# Side-chain substitutions in a minibinder for an Altarchaeum pyrophosphokinase

The target was 6-hydroxymethyl-7,8-dihydropterin pyrophosphokinase from Altarchaeum: MLYKDIIQILNLDEKKDVKSAKILSEISCQTDEVINLKYIKEKIAGKNIIIFGAGPSLMLDLERLMKLKNFSGFVKICADGAAKAMIEQKIIPDFIVSDLDGDIDAIKEANEKGTILVVHAHGDNIEAIKTYVPKFKNLILTTQTNLKLKNLHNFGGFTDGDRALFFALKFKPKVVILVGMDFGSKIGKYSKKISGERYRFKLKKLKIGKILIEEKCAQSKINVCDWTKNGHLKIKRLAPGCSVC

The starting design was a 64-residue minibinder: NKEVEELLEQSVELYNEYPDASIEADRKFLEVLEGIDKLAKEGSEEAYEKTKELIKELKEMLEQ

The two are predicted to dock like this:
């Protein structure tokens, strides 16, 4: 699935994505907080990675992971929606992948404690970028566009969860474990009290994320395994109770 | 619109019956959602009938 396909499916404004990327690049030139990719490679290359999605299984998956003797040894990457749950369990992720549309207080707390933020620019988050990015430390900056802008990267992906996977795989980890990545069976029923258009947009994003993860895993030589309790990704799964590394 | 709500509910219920859908079925479901969006925007019988056709195709793919 290409970026052009996503623009068409979601009726996105590519000009706004370009504008957002340029603004983020400009802000990045006014701070010393942008991290060199060499340091990121040192943190990820050859390491065991857990990526935390914000799916309904997240809390069950966290409970199982926290019982593992080697849990502290994993590099922890969370999607924005998972950050609050991890902070509440007193787990500081190594990275948060975010477009800054979620719980900003959880992101701020993690960042103050050393978490590296992988901040994404798109057409719908320009004001959040202007408001929050100048206040953050330890930044990696991303775009969906193919423009070559200072300090910005395009690792691929679209939603926070699939962008986290694409980011991790870029730096050649040893193994990647997915948790909180339910997909499919947890789509809430439509209700008359919510906008039908907003609900359909959410469903499209969910399916785009699933497709992007499955396609990326099929193309990757790196082992990516789903450990989500109620996961529906058509990728290699770890058995319940199976230890990793 | 009642037709939009009906087709959306039908499509979600159908899809949720098959939690291990293939990439091809996921892509068809996206086409169904695009058809529902077009129906919501235009309200035409043509958009309604085309969306019903896409839902039928999705069902056939999921049942394989």
């Amino acid at each position: 699935m290409l970026y052009k396909d996503i623009i068409q499916i979601l009726n996105l404004d590519e000009k706004k994505d370009v504008k957002s990327a340029k603004i983020l690049s400009e802000i990045s030139c006014q701070t010393d907080e942008v991290i060199n990719l060499k340091y990121i490679k040192e943190k990820i290359a050859g390491k065991n990675i857990i990526i935390f999605g914000a799916g309904p299984s997240l809390m069950l998956d966290l409970e199982r992971l926290m019982k593992l003797k080697n849990f502290s040894g994993f590099v922890k990457i969370c999607a924005d929606g998972a950050a609050k749950a991890m902070i509440e369990q007193k787990i500081i992720p190594d990275f948060i992948v975010s477009d800054l549309d979620g719980d900003i207080d959880a992101i701020k707390e993690a960042n103050e404690k050393g978490t590296i933020l992988v901040v994404h620019a798109h057409g719908d988050n320009i004001e959040a970028i202007k408001t929050y990015v100048p206040k953050f430390k330890n930044l990696i900056l991303t775009t969906q566009t193919n423009l070559k802008l200072k300090n910005l990267h395009n690792f691929g992906g679209f939603t926070d969860g699939d962008r986290a996977l694409f980011f991790a795989l870029k730096f050649k980890p040893k193994v990647v474990i997915l948790v909180g990545m339910d997909f499919g069976s947890k789509i809430g029923k439509y209700s008359k009290k919510i906008s039908g258009e907003r609900y359909r947009f959410k469903l499209k994003k969910l399916k785009i994320g699933k497709i992007l993860i499955e396609e990326k895993c099929a193309q990757s030589k790196i082992n990516v395994c789903d450990w989500t309790k109620n996961g529906h990704l058509k990728i290699k799964r770890l058995a319940p109770g199976c230890s990793v590394c | 619109n009642k037709e939009v709500e009906e087709l959306l509910e039908q499509s979600v219920e159908l899809y949720n019956e098959y939690p291990d859908a293939s990439i091809e079925a996921d892509r068809k479901f996206l086409e169904v959602l695009e058809g529902i969006d077009k129906l919501a925007k235009e309200g035409s019988e043509e958009a309604y009938e085309k969306t019903k056709e896409l839902i039928k195709e999705l069902k056939e793919m999921l049942e394989q």

The site centered on a target helix running from Tyr199 to Glu215, where basic Arg200, Lys204, Lys207 and Lys210 lay among nonpolar Leu203, Ile208 and Ile211. The target's Ile9 and its loops around Ser185 and His232 flanked this surface. The binder met it with two helices and their connecting loop.

All structures and binding effects described here were computed, and none of the binders was made or assayed. Each step was built on and compared with the best design so far, called the current lead.

## Step 1: D37W

Asp37, in binder helix 2, formed salt bridges with the target's Arg200 and Lys204. Tryptophan here was strongly disfavored by the calculation. No reliable binding geometry emerged, plausibly because a bulky neutral ring could not replace the charge pairing. The starting design remained the current lead.

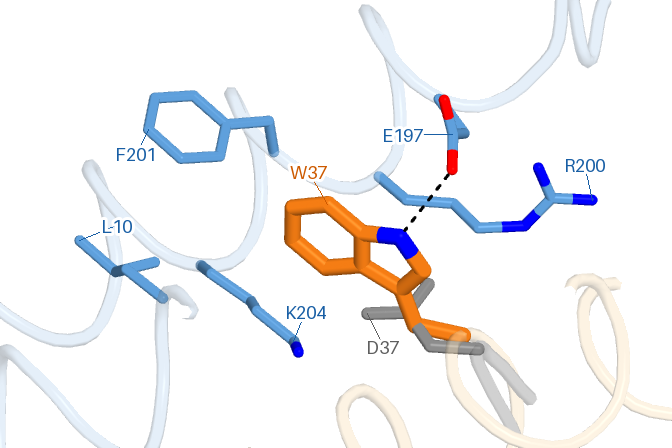
D37W near target Arg200 and Lys204, with the old side chain gray, the new one orange and target residues blue. In every panel, a dashed line is a polar contact in that particular model; some don't hold up in repeat predictions, and the text doesn't count them.

## Step 2: S22F+I36E

Ser22, in the binder loop, grazed target Lys234, while Ile36 in helix 2 rested against target Arg200. The pair was expected to hurt binding severely and was dropped. The variant could not be placed with confidence, and neither substitution could be blamed individually.

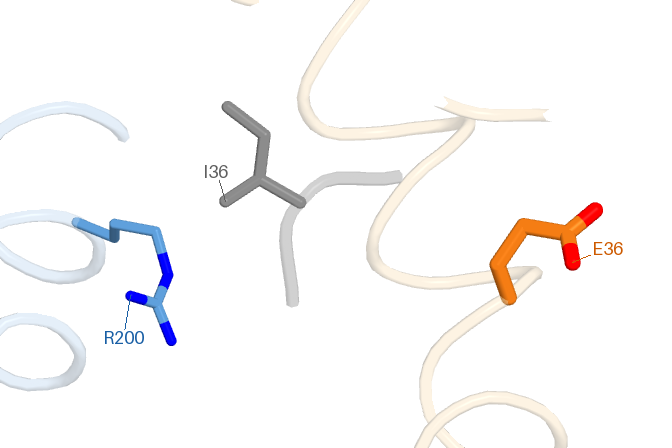
I36E beside target Arg200, with the variant laid onto the earlier design's pose.

## Step 3: D26V

Asp26, in binder helix 2, formed a salt bridge with target Lys210, touched Ile211 and sat near the like-charged Glu214. The calculation heavily disfavored valine, so aspartate stayed. Valine touched target Lys207 and Ile211, but the salt bridge vanished, as did contacts with target Tyr190 and a hydrogen bond from binder Pro19 to target His232. The charge pair apparently outweighed any repulsion from Glu214.

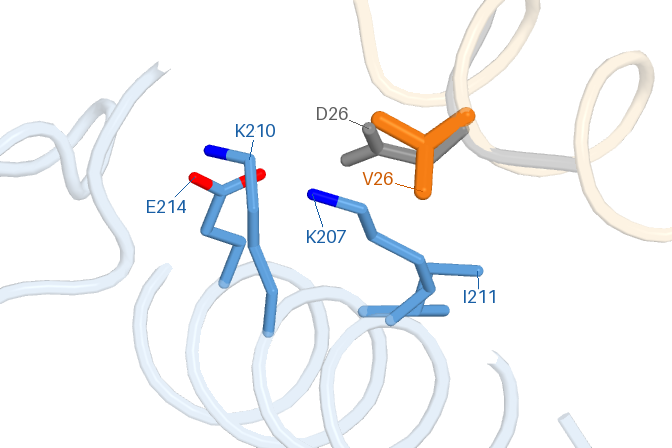
D26V among target Lys207, Lys210, Ile211 and Glu214.

## Step 4: D20Y

The binder's loop residue Asp20 hydrogen-bonded through its backbone to target Lys234. Tyrosine was favored by the calculation and entered the current lead. It lay against target His232, and binder Arg27 reached target Met1, although helix 1 lost contact with target Tyr190. The added packing may have accounted for the gain.

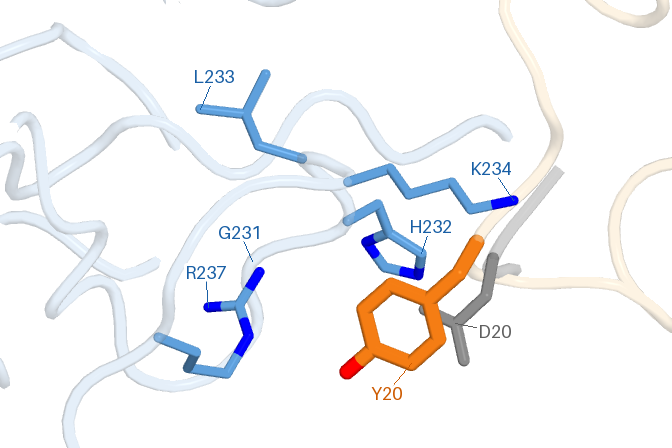
D20Y beside target Gly231, His232 and Lys234.

## Step 5: Y15W+E34M

Tyr15, in binder helix 1, leaned on target Lys207, and Glu34 in helix 2 touched target Ile9. Together the substitutions were expected to help, and both were carried forward.

Trp15 spread across target Gly184, Ser185, Leu203, Leu206 and Lys207, while Met34 kept the Ile9 contact. Binder Asp26 also gained a salt bridge to Lys207. The larger ring probably filled the surface better, and methionine may have suited its nonpolar neighbor, but their contributions were not separated.

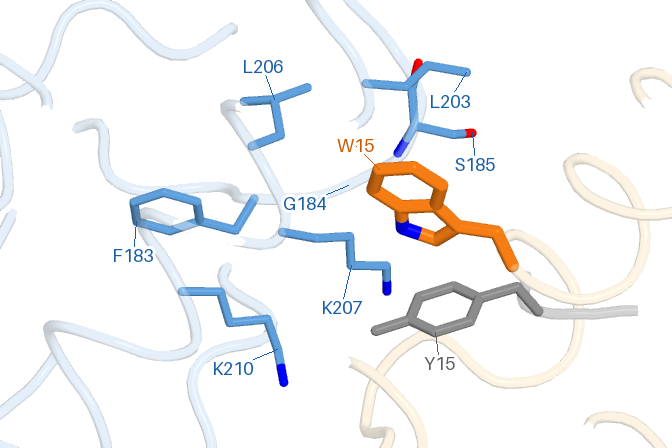
Y15W with target Gly184, Ser185, Leu203, Leu206 and Lys207.

## Step 6: I36D

Binder Ile36 lay against target Arg200. Aspartate was strongly disfavored by the calculation and was not kept. It formed a salt bridge with Arg200, yet binder Leu8 lost that arginine, Trp15 lost target Gly184, and Tyr20 lost a hydrogen bond it had been making to target Gly231. Short and poorly suited to helices, aspartate may have disturbed the binder's seating.

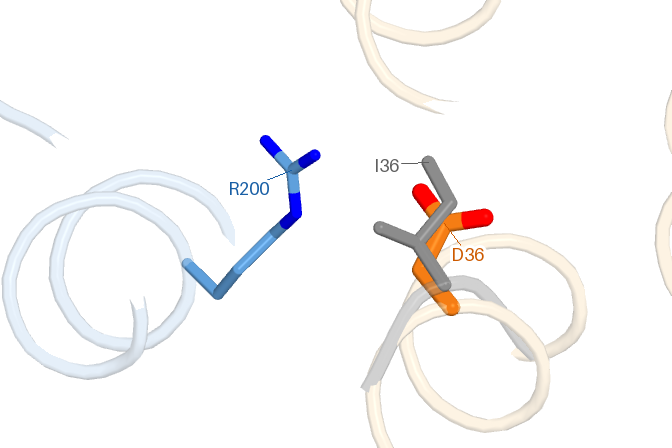
I36D beside target Arg200.

## Step 7: I36Q

The same binder isoleucine, touching target Arg200, was next replaced by glutamine. Predicted binding hardly changed, and the current lead stood. Glutamine preserved the contact, suggesting that a longer, helix-compatible polar side chain could serve here.

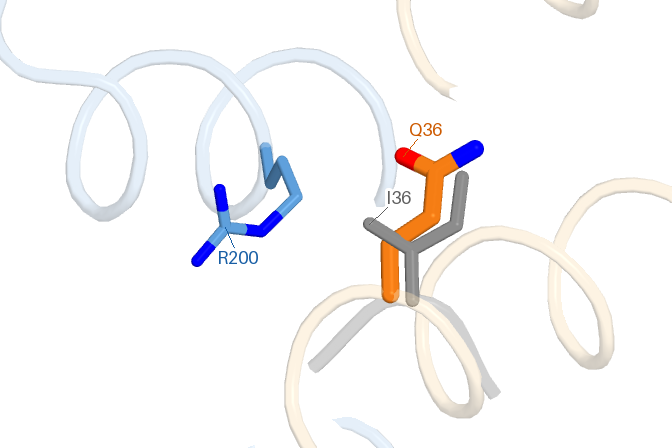
I36Q beside target Arg200.

## Step 8: N16L+F29D

Asn16, in binder helix 1, hydrogen-bonded to target Ser185, and Phe29 in helix 2 covered target Lys207. This combination was expected to hurt greatly and was set aside. It yielded no trustworthy pose. Exchanging a large ring for a short acid could have undermined the packing, although an effect of Leu16 could not be excluded.

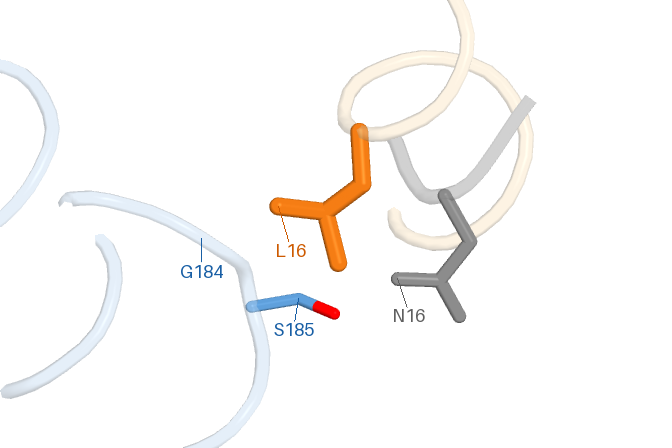
N16L near target Gly184 and Ser185, with the variant laid onto the earlier design's pose.

## Step 9: N16K+Y20S

Binder Asn16 bonded to target Ser185, while Tyr20 touched target His232 and hydrogen-bonded to the Gly231 backbone. The calculation showed no real preference, leaving the current lead in place. Lys16 only brushed Ser185, but Ser20 contacted His232 and hydrogen-bonded to its backbone and side chain. These new bonds may have offset the losses.

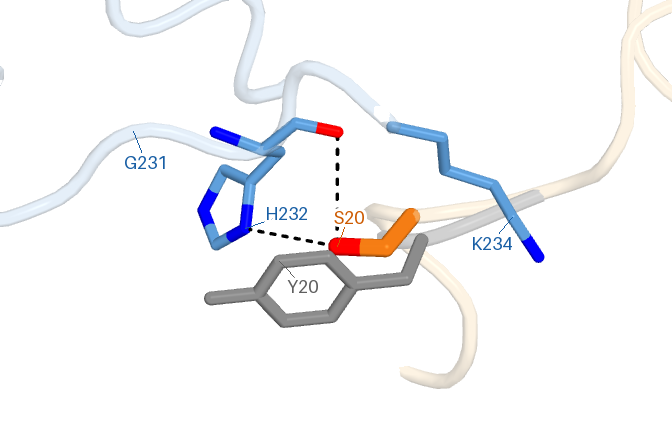
Y20S with target Gly231, His232 and Lys234.

## Step 10: L30F

Leu30, in binder helix 2, nestled among target Ile9, Lys204, Lys207 and Ile208. Phenylalanine was disfavored by the calculation, and leucine was retained. The ring additionally reached target Met1 and Ile211, but binder Arg27 lost Met1 and Tyr20 lost its bond to target Gly231. The extra bulk probably shifted neighboring contacts.

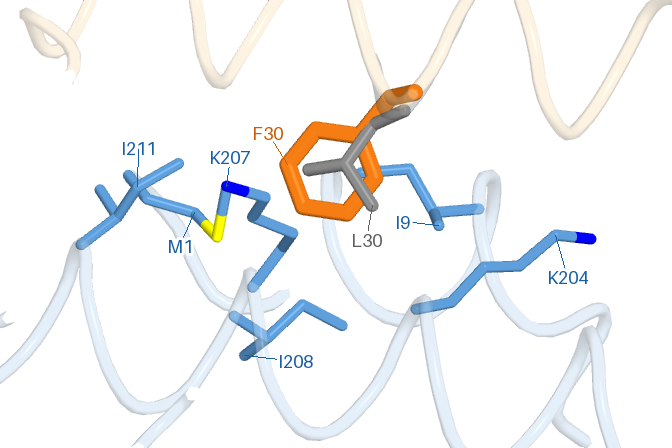
L30F among target Met1, Ile9, Lys204, Lys207, Ile208 and Ile211.

## Step 11: F29Q

Binder Phe29 lay over target Lys207. Glutamine was expected neither to help nor to hurt, and was not adopted. It maintained that contact, while binder Asp26 gained packing against target Lys210 and Tyr20 lost its bond to target Gly231. An aromatic ring thus seemed unnecessary at position 29.

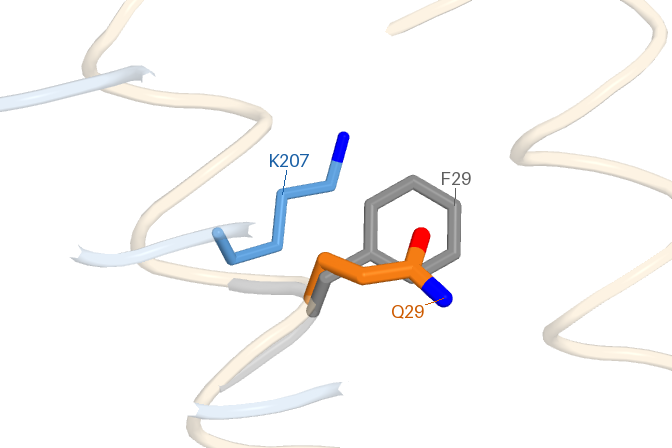
F29Q beside target Lys207.

## Step 12: Y20H+I23H

Binder Tyr20 engaged target Gly231 and His232, and Ile23 in helix 2 touched target Ile211, Glu214 and Glu215. In the calculation, the variant roughly tied with the current lead, which was kept. His20 lay against target His232 and Lys234. His23 gave up Ile211 but hydrogen-bonded to Glu214, possibly an even trade.

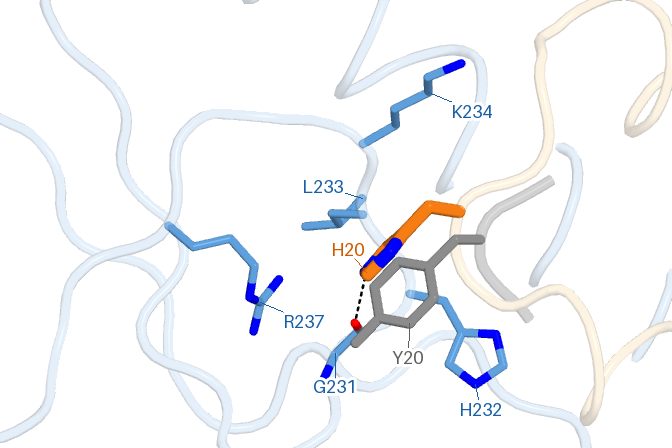
Y20H near target Gly231, His232 and Lys234.

## Step 13: I36E

Glutamate now replaced binder Ile36, the neighbor of target Arg200, as a single substitution. The predicted effect was negligible, and isoleucine stayed. Glutamate scarcely reached Arg200, so close packing there appeared dispensable. This pointed to S22F or the combination as the difficulty in step 2, although the current lead had since changed.

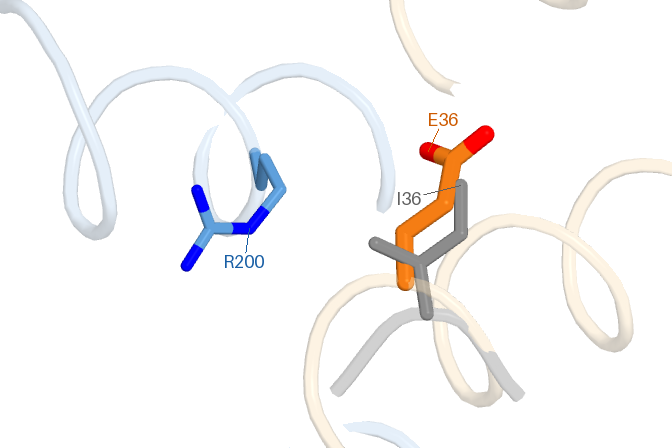
I36E beside target Arg200.

## Step 14: R27K

Arg27, in binder helix 2, touched target Met1 and formed a salt bridge with Glu215. Lysine left expected binding about the same and was not carried forward. It kept the salt bridge without the Met1 contact, suggesting that either positive side chain sufficed.

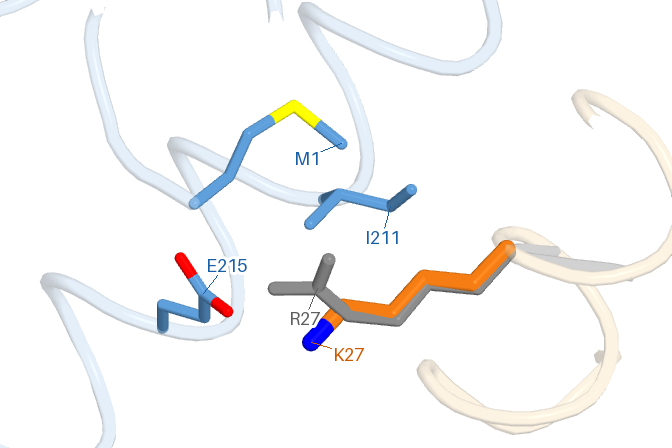
R27K with target Met1, Ile211 and Glu215.

## Step 15: A21R+I23N

The backbone of binder loop residue Ala21 hydrogen-bonded to target Lys210, and Ile23 rested on target Ile211, Glu214 and Glu215. The calculation disfavored the pair, so the current lead held. Arg21 brought positive charge close to target Lys207 and Lys210, while Asn23 made only glancing contact with the isoleucine's former partners. Repulsion and lost packing could both have contributed.

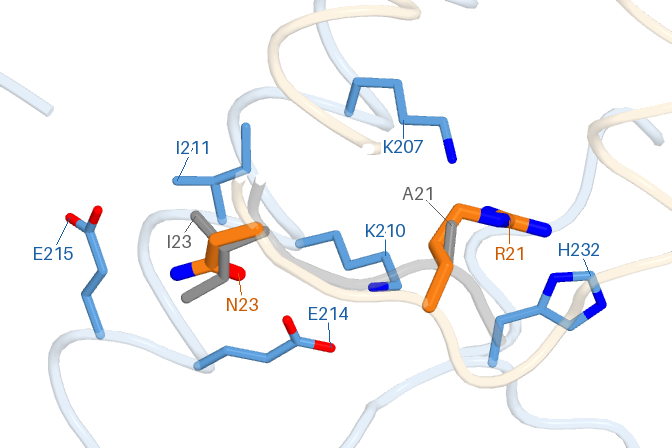
A21R+I23N near target Lys207, Lys210, Ile211, Glu214 and Glu215.

## Step 16: L30K+M34A

Binder Leu30 and Met34 both touched target Ile9, with Leu30 also meeting Lys204, Lys207 and Ile208. These substitutions were expected to hurt badly and were discarded. The binder adopted a different pose, with Lys30 against target Arg200 and Ala34 just reaching Ser195. A charge in the lysine-lined nonpolar patch, together with a smaller side chain at 34, probably made the original arrangement unfavorable.

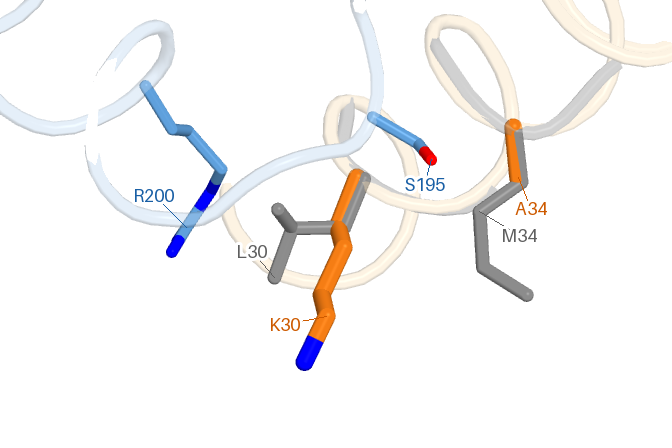
L30K+M34A with target Ser195 and Arg200, showing the old binder laid onto the new pose.

## Step 17: Y20L

Binder Tyr20 touched target His232 and bonded to the Gly231 backbone. The calculation was essentially indifferent to leucine, so tyrosine remained. Leucine kept the His232 contact without the hydrogen bond. Elsewhere, binder Val12 met target Ser185, the Pro19 backbone bonded to target His232, and Asp26 packed against target Lys210, perhaps compensating.

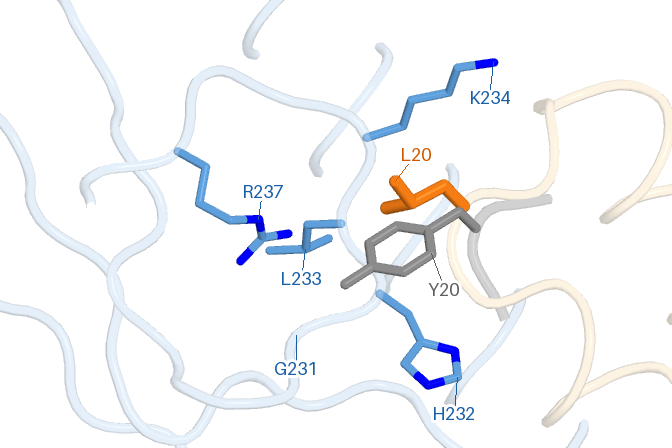
Y20L near target Gly231, His232 and Lys234.

## The highest-ranked design

The best of the series was the design from step 5, carrying Y15W+D20Y+E34M. The calculation strongly favored it over the start and modelled its interface with confidence.

Its sequence was: NKEVEELLEQSVELWNEYPYASIEADRKFLEVLMGIDKLAKEGSEEAYEKTKELIKELKEMLEQ

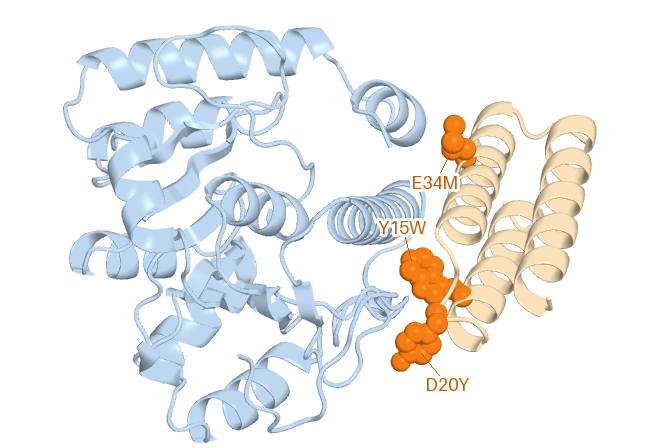
The whole final complex, with the target pale blue, the binder pale orange and the side chains of Y15W+D20Y+E34M as orange spheres.

## What this target wants from a binder

The predictions favored nonpolar packing along the target helix, framed by complementary charges. Aspartates at binder positions 26 and 37 paired with the target's Lys207 and Lys210, and Arg200 and Lys204, respectively. Between them, leucine fitted position 30 better than phenylalanine, alongside the unvaried Leu33. Tryptophan at 15 and methionine at 34 were favored as a pair.

Other binder positions were more permissive. Position 20 suited an uncharged residue against target His232: tyrosine or leucine, or serine or histidine within double substitutions. Position 27 accepted arginine or lysine opposite target Glu215, position 29 phenylalanine or glutamine, and position 36 isoleucine, glutamine or glutamate.

The predictions argued against nonpolar replacements for the binder's Asp26 and Asp37, extra bulk at 30 and aspartate at 36. Paired substitutions also cast suspicion on positive charge at 21 or 30, phenylalanine at 22, asparagine at 23 and aspartate at 29. An added salt bridge or a broader contact was not enough to improve predicted binding in itself; each had to be weighed against what the rest of the interface lost.